# Mutational analysis of a minibinder designed against PqqD

The target was coenzyme PQQ synthesis protein D (PqqD) from Demequina.

Target sequence: MIPDDALVTATWDDLIERDGQALALSGNDVSLLSELATAAVLFCAEGDATVSAIAAHLEELFGAPEGADTSAAVREVLTTLQNRGVVSITG

Starting sequence of the 69-residue minibinder: MSEEELKKAREYLKKKFKEARKAEAGEGDEEAGERFFRLIVKLFKEKGVSENESIPIEEVVEFLLKEEN

Here is the predicted structure of the unmutated complex.
Amino acid sequence: MIPDDALVTATWDDLIERDGQALALSGNDVSLLSELATAAVLFCAEGDATVSAIAAHLEELFGAPEGADTSAAVREVLTTLQNRGVVSITG
Amino acid sequence: MSEEELKKAREYLKKKFKEARKAEAGEGDEEAGERFFRLIVKLFKEKGVSENESIPIEEVVEFLLKEEN
Repeated sequence: MIPDDALVTATWDDLIERDGQALALSGNDVSLLSELATAAVLFCAEGDATVSAIAAHLEELFGAPEGADTSAAVREVLTTLQNRGVVSITG
Repeated sequence: MSEEELKKAREYLKKKFKEARKAEAGEGDEEAGERFFRLIVKLFKEKGVSENESIPIEEVVEFLLKEEN
């Protein structure tokens, strides 16, 4: 499990954004990011951010899901993005 | 795909990304940038690939070349 104070760094090779979604080029793969993932990546592109800071930002933008753990959803997205080489999680 | 073909596919795709970024900044062909983005979205839908997952660059390039011709 990724701790709240883990640091997230943007590691994509290229990125374009349109209408709230991003296309990311990383290594030999192209990914179409969800709106949630796009917002997370754009936030990290401005500077490295902790998992908790990302979660707070996304909650401010999209609101907290009813009865859901926002931090768990954010961790799942970040793990997926790390597997695609779009972000790196340290901690 | 050979390493040479993969390298060419990556170079082509880097060029397309760069052109689309210029379009976002208002410094390039806005219509081409929008078309590039929409074609990639179409590809994800056709292959049934979920958001945040990936498609290999060679498949992306193959699709783009087919759609441009």

All structures and effects described here were predicted, not measured, and real binding may differ.

## 1. R10H, I40L, F44M, N52L

R10H, I40L, F44M and N52L lowered predicted affinity relative to the starting design, which remained the parent (the best design so far). In the binder's loop, N52 had hydrogen-bonded to the side chain and backbone of target S34. Leucine, lacking a polar group, lost these bonds and lay against target L33. In helix 1, H10 replaced a salt bridge to target D13 with a hydrogen bond, while L40 and M44 maintained the packing of helix 2. The polar losses may have caused the decline.

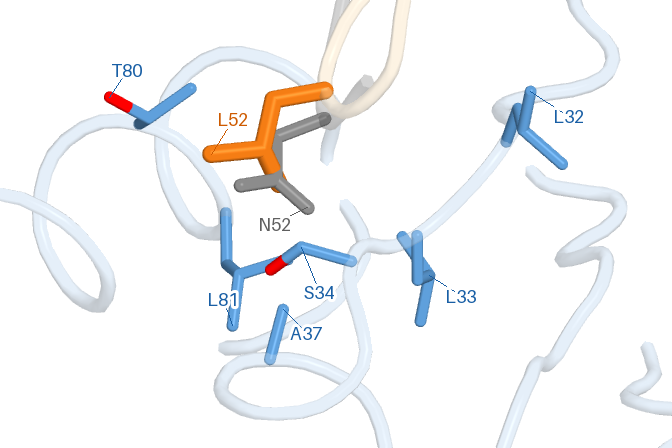
N52L beside target L32, L33 and S34, with the old side chain in gray, the new one in orange and target residues in blue. Each close-up shows one of several predicted models, with close polar atoms joined by dashes; only those that persist from model to model count as bonds in the text.

## 2. K14Y, F37D, F44Y, N52Q

With K14Y, F37D, F44Y and N52Q, predicted affinity fell sharply. F37, in helix 2, had covered target I16, R18, Q21, A22 and L23, whereas aspartate reached only target R18. Its new salt bridge probably compensated poorly for uncovering a largely nonpolar patch. The longer amide of Q52 also lost the bonds to target S34. Y14 settled against target L25, and Y44 added hydrogen bonds to the target backbone.

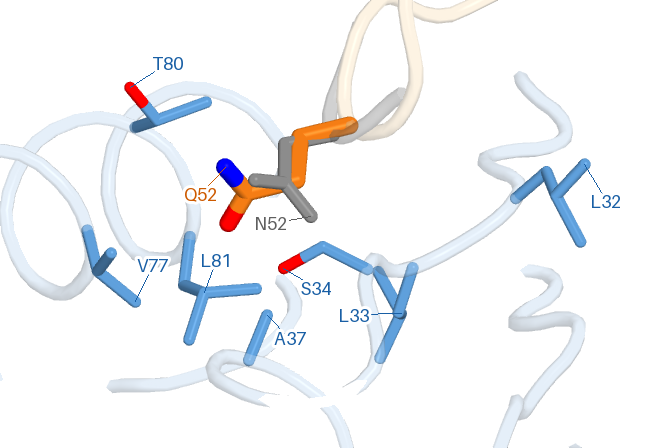
N52Q with target L32, L33, S34, A37 and T80.

## 3. K14R, F37W, E53Y, I57V

The combination of K14R, F37W, E53Y and I57V was expected to help, and it became the parent. W37 kept the contacts of phenylalanine and extended to target E17 and L32, suggesting that the larger ring filled this surface better. R14, in helix 1, formed a salt bridge with target D13. In the loop, Y53 gave up a backbone hydrogen bond to target S31 and rested on target T80, while V57 preserved the backbone bond between helix 3 and target N28. No mutation could be credited individually.

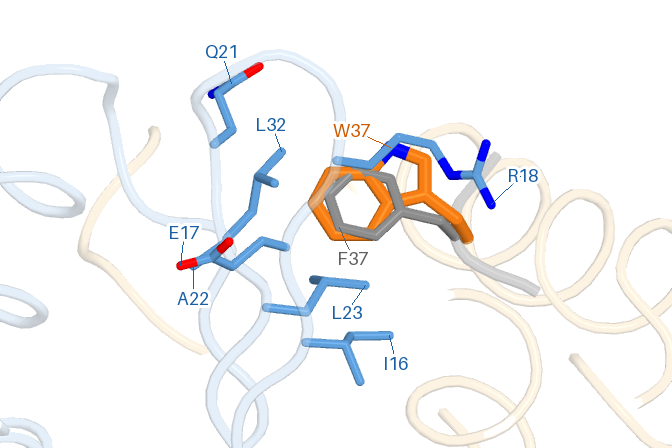
F37W among target I16, E17, R18, Q21, A22, L23 and L32.

## 4. A20D, R21H, I55A

The variant carrying A20D, R21H and I55A showed a large drop in predicted affinity. In helix 1, D20 gained a salt bridge to target R18 but placed a charge against nonpolar target I16, a likely cost. H21 exchanged the salt bridge with target D14 for hydrogen bonds. In the loop, A55 retained its backbone bond to target V30, although the smaller side chain may have supported the loop less well.

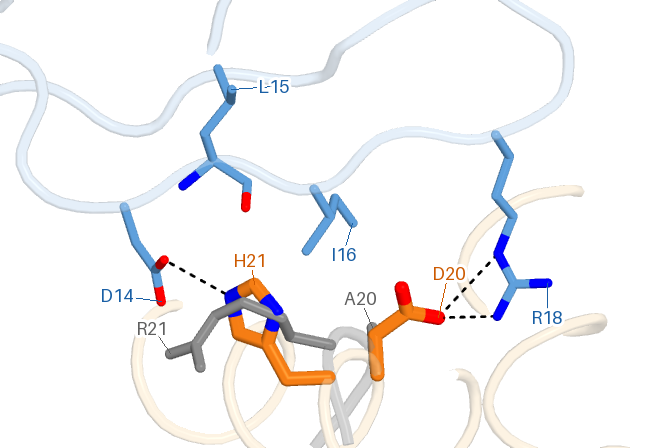
R21H and A20D near target D14, L15, I16 and R18.

## 5. R14M, R21S, W37Y, I55K

R14M, R21S, W37Y and I55K were expected to hurt considerably. M14 and S21 removed the positive charges that had paired helix 1 with target D13 and D14. Y37 hydrogen-bonded to the target backbone but no longer covered target E17, A22 or L32, and K55 kept the backbone bond to target V30. Lost charge pairing and reduced aromatic coverage were both plausible causes.

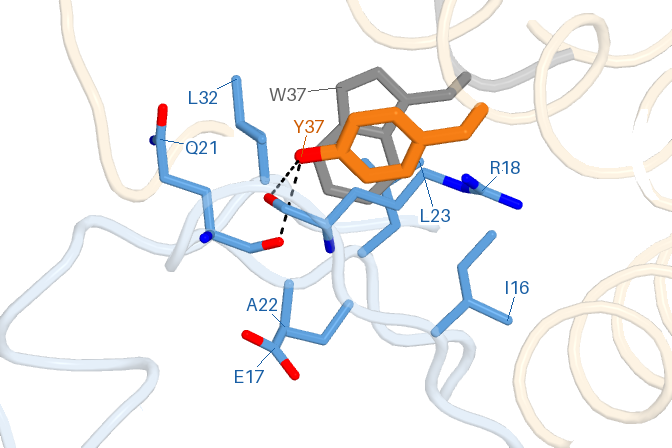
W37Y against target I16, R18, Q21 and L23.

## 6. E24M, E34D, F36R, S54E

Introducing E24M, E34D, F36R and S54E reduced predicted affinity substantially. F36, in helix 2, had rested on target I16, but arginine found no lasting partner. M24 lost the hydrogen bond from helix 1 to the backbone of target E17. In the loop, the hydroxyl of S54 had suited the oppositely charged target pair D29 and R84; glutamate paired with the arginine but brought like charges together at the aspartate. These costs apparently outweighed the gains, including a salt bridge from D34 to target R18.

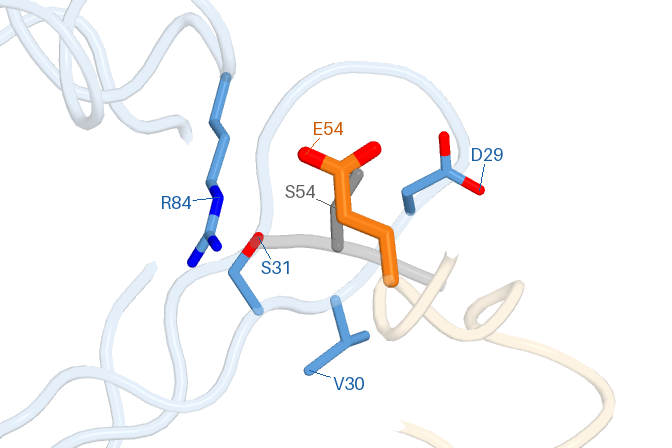
S54E with target D29, V30, S31 and R84.

## 7. E34D, F44L, V57F

After E34D, F44L and V57F, predicted affinity was far below that of the parent. F44 had spanned target V30, S31 and L32, whereas leucine touched only the last of these. F57 kept its backbone bond and spread onto target L25, G27 and V30, and D34 again paired with target R18. The smaller footprint at position 44 or the bulk at 57 may have been responsible.

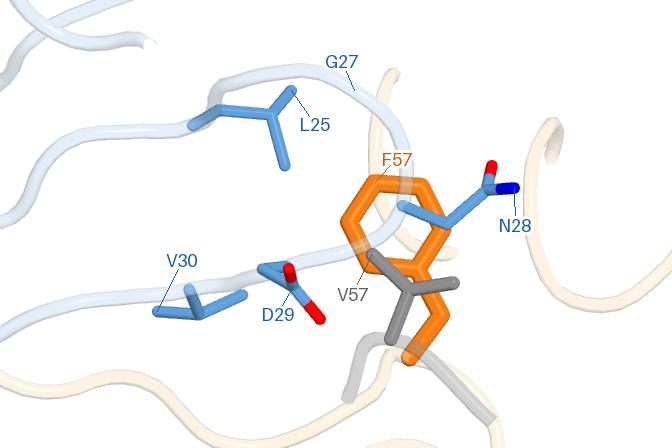
V57F beside target L25, G27, N28, D29 and V30.

## 8. A20Y, G33Y, S54L

Together, A20Y, G33Y and S54L produced a steep fall in predicted affinity. L54 still lay against target D29 and R84 but could not replace serine's hydrogen bonds to them. Both tyrosines, on helices 1 and 2, reached target R18, while E24 lost its bond to target E17 and W37 lost contact with target L32. Large rings at formerly small positions may have displaced their neighbours.

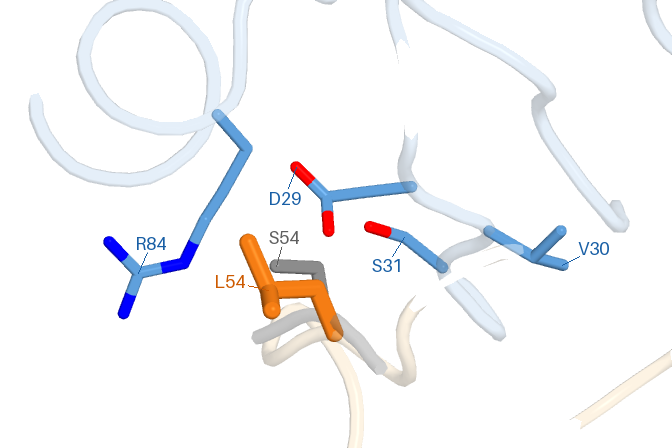
S54L near target D29, S31 and R84.

## 9. V41M, N52D, V60I

The mutations V41M, N52D and V60I were expected to hurt markedly. M41, in helix 2, still touched target L32, and I60, in helix 3, still touched target V30. D52 retained asparagine's hydrogen bonds but lost contact with target L81. Elsewhere, W37 withdrew from target L32 and S54 lost its bond to target D29. These modest changes did not readily explain so large an effect, although partly burying a charge at position 52 could have contributed.

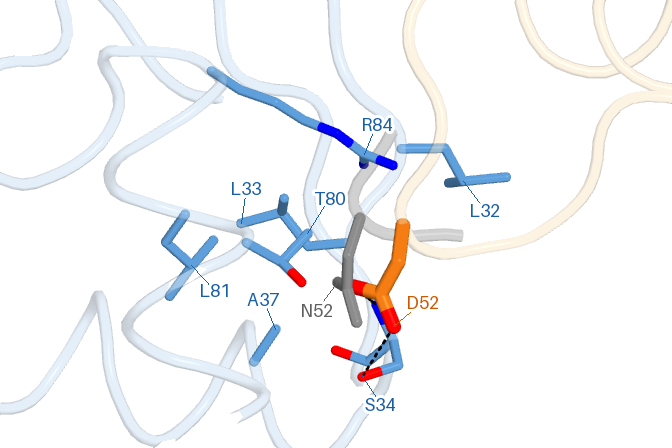
N52D with target L32, S34 and L81.

## 10. E24P, Y53F, I55Y

When E24P, Y53F and I55Y were combined, predicted affinity dropped greatly. P24 lost the contacts with target E17, and proline, having no backbone NH, may also have distorted helix 1. F53 left target T80 and made a backbone bond with target L32, while Y55 kept the one to target V30. Both W37 and V41 lost contact with target L32, suggesting a poorer fit of helix 2.

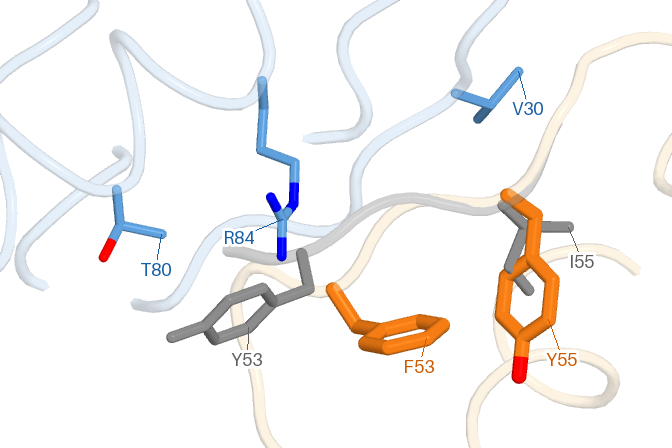
Y53F and I55Y near target V30, T80 and R84.

## 11. L13M, Y53E, E62A

With L13M, Y53E and E62A, predicted affinity rose, and this variant became the parent. M13, in helix 1, kept leucine's contact with target L25 and also reached target V30, as suits a flexible nonpolar chain. Y53E restored the original glutamate, which recovered the backbone hydrogen bond to target S31 and now formed a salt bridge with target R84. Position 62, in helix 3, had no persistent target contact before or after. The gain plausibly came from M13, E53 or both, but neither was tested alone.

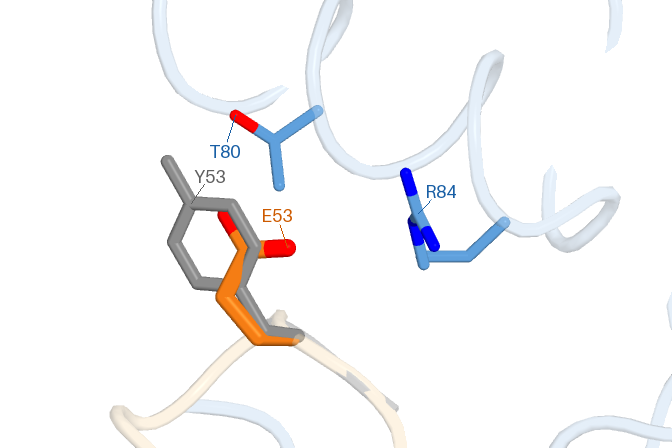
Y53E beside target T80 and R84.

## 12. E19A, E24Q, E68L

E19A, E24Q and E68L left predicted affinity essentially unchanged, and the parent was retained. Positions 19 and 68, in helices 1 and 3, did not engage the target in either form. Q24 packed less but preserved the hydrogen bond to the backbone of target E17, suggesting that a neutral amide could stand in for the carboxylate.

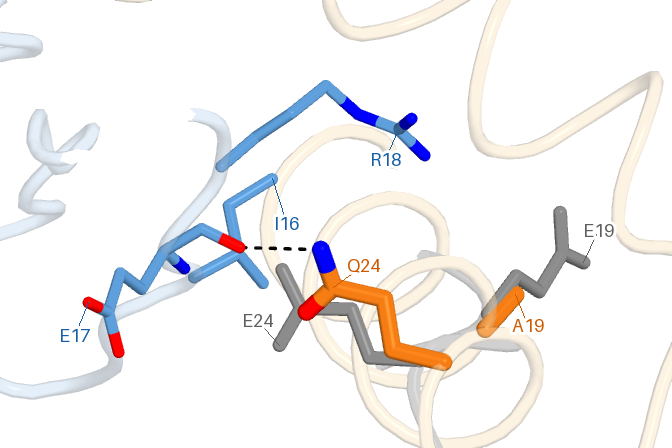
E24Q and E19A with target I16, E17 and R18.

## 13. R10Y, E24G, E51N, V57R

The set R10Y, E24G, E51N and V57R was expected to hurt severely. Without a side chain, G24 lost its hold on target I16 and E17, and in the loop the shorter N51 no longer bonded to target Q21. These losses probably outweighed a new hydrogen bond from R57 to the backbone of target G27. Position 10 had only grazed the target in the parent, and tyrosine made no stable contact.

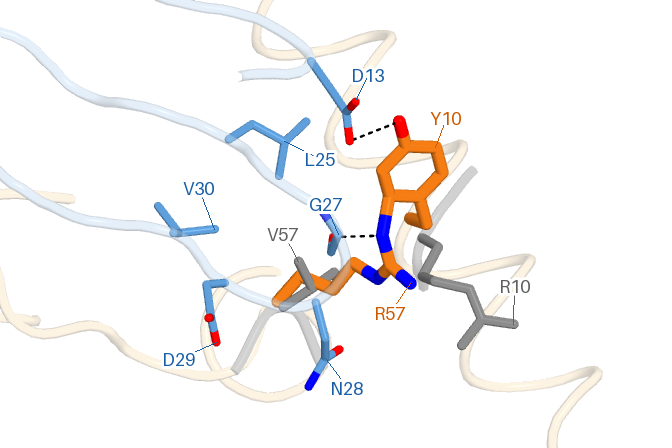
V57R and R10Y near target D13, L25, G27 and N28.

## 14. R10S, E34D, E51H, S54N

For R10S, E34D, E51H and S54N, predicted affinity fell. H51 kept the hydrogen bond to target Q21, N54 kept those to target D29 and R84, and D34 added a salt bridge to target R18. S10, like arginine, only brushed target N28. Apart from a lost bond between binder E58 and target N28, the contacts offered little explanation.

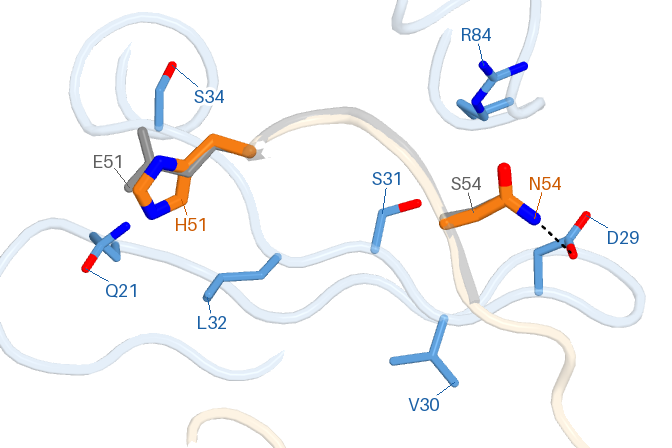
S54N and E51H with target Q21, D29, S34 and R84.

## 15. F44G, N52H, P56F

F44G, N52H and P56F caused a large loss of predicted affinity, and the binder shifted on the target. Glycine removed nearly all the packing of position 44 on target V30, S31 and L32. H52 lost the hydrogen bonds to target L32 and S34 and lay against target L36 instead, while F56, also in the loop, met target R84. Removing the anchors at 44 and 52 together may have allowed the shift.

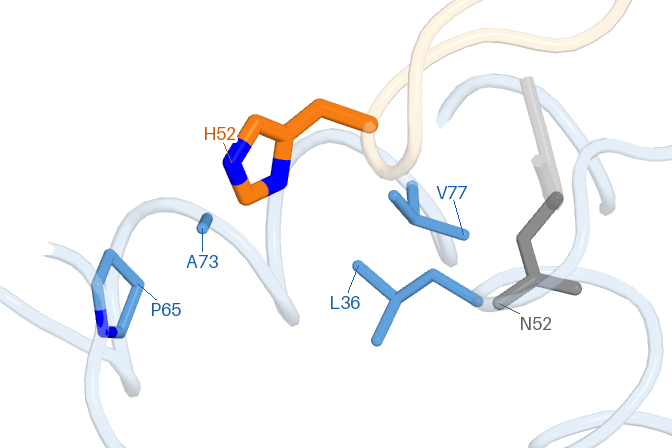
N52H near target L36, P65, A73 and V77, with the old binder laid onto the new pose.

## 16. E24Q, N52L, V57P, E58D

A variant with E24Q, N52L, V57P and E58D had much lower predicted affinity than the parent. L52 lost the bonds to target L32 and S34. At position 57, proline, which cannot donate a backbone hydrogen bond, lost the pairing with target N28, and the shorter D58 no longer reached that residue. Since E24Q had been tolerated in variant 12, the damage probably arose in the loop and helix 3.

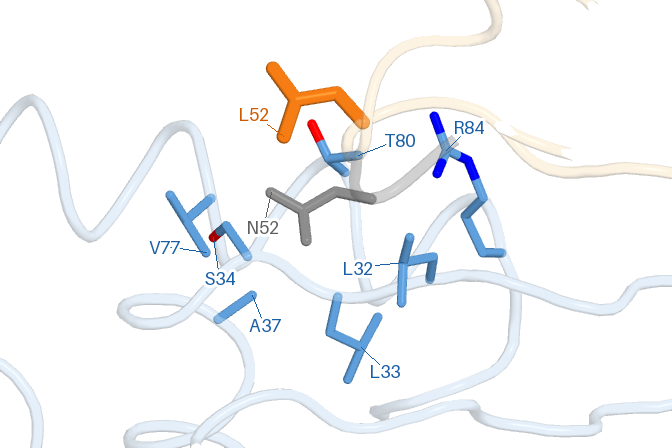
N52L with target L32, S34, T80 and R84.

## 17. W37Y, I40M, I55V

Combining W37Y, I40M and I55V was expected to hurt. Y37 hydrogen-bonded to the backbone of target R18 and Q21 but gave up tryptophan's contacts with target I16, E17, A22 and L32. M40 extended from target L23 to V30, and V55 kept its backbone bond. As in variant 5, the tyrosine hydroxyl seemed a poor exchange for the broader ring.

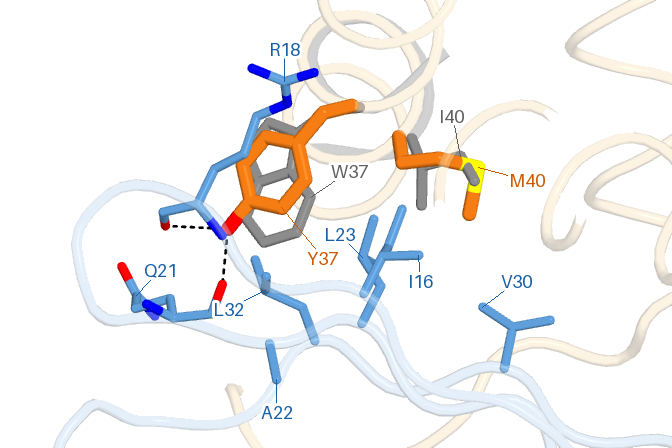
W37Y and I40M among target I16, R18, Q21, L23, V30 and L32.

## 18. F17K, V57I, V60I

On introduction of F17K, V57I and V60I, predicted affinity fell steeply. F17, in helix 1, had covered target D14, I16, L23, A24, L25 and V30. Lysine formed a salt bridge with target D14 but abandoned most of this nonpolar surface, and binder M13 and A20 lost their packing too. I57 and I60 preserved the existing contacts, making F17K the likeliest cause.

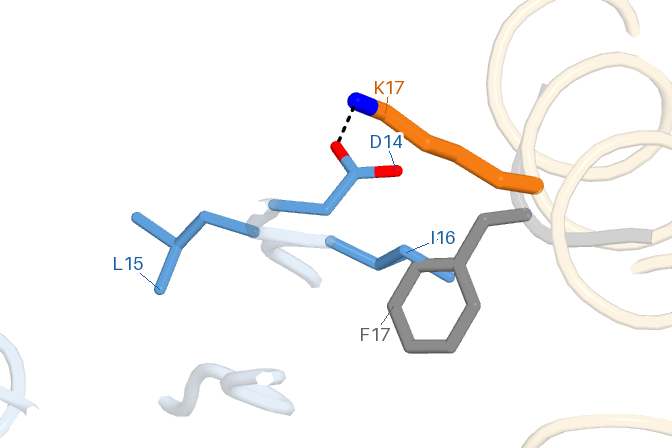
F17K beside target D14, L15 and I16, with the old binder laid onto the new pose.

## Final design and preferences of the target

The best design overall was variant 11, which differed from the start by L13M, K14R, F37W, I57V and E62A and had a confidently predicted interface.

Final sequence: MSEEELKKAREYMRKKFKEARKAEAGEGDEEAGERFWRLIVKLFKEKGVSENESIPVEEVVAFLLKEEN

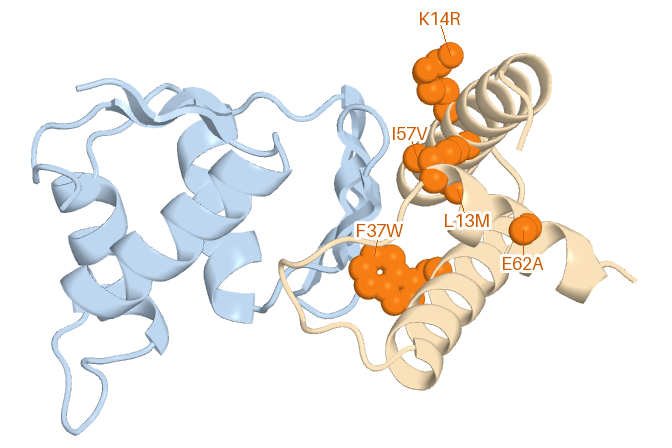
The final complex, with the target in pale blue, the binder in pale orange and side chains that differ from the start as orange spheres.

The predictions favored broad nonpolar coverage of target I16, L23, L25, V30 and L32, although mutations came in groups and each positional preference is an inference. Binder F17, W37 and F44 provided the aromatic centre, supported by M13, F36, I40, V41, V60 and a small A20. Around it, the favored design paired R21 with target D14 and E53 with target R84, and either glutamate or glutamine at 24 could bond to the backbone of target E17.

Backbone bonds from binder positions 52, 55 and 57 followed target L32, V30 and N28. Here the predictions favored asparagine at 52, serine at 54, isoleucine at 55 and a compact nonpolar residue at 57. They disfavored charged or smaller replacements for the central aromatics, bulky rings at 20 and 33, and proline at 24 or 57. New salt bridges to target R18 repeatedly failed to rescue a variant, so added polar contacts were no reason to sacrifice packing or backbone pairing.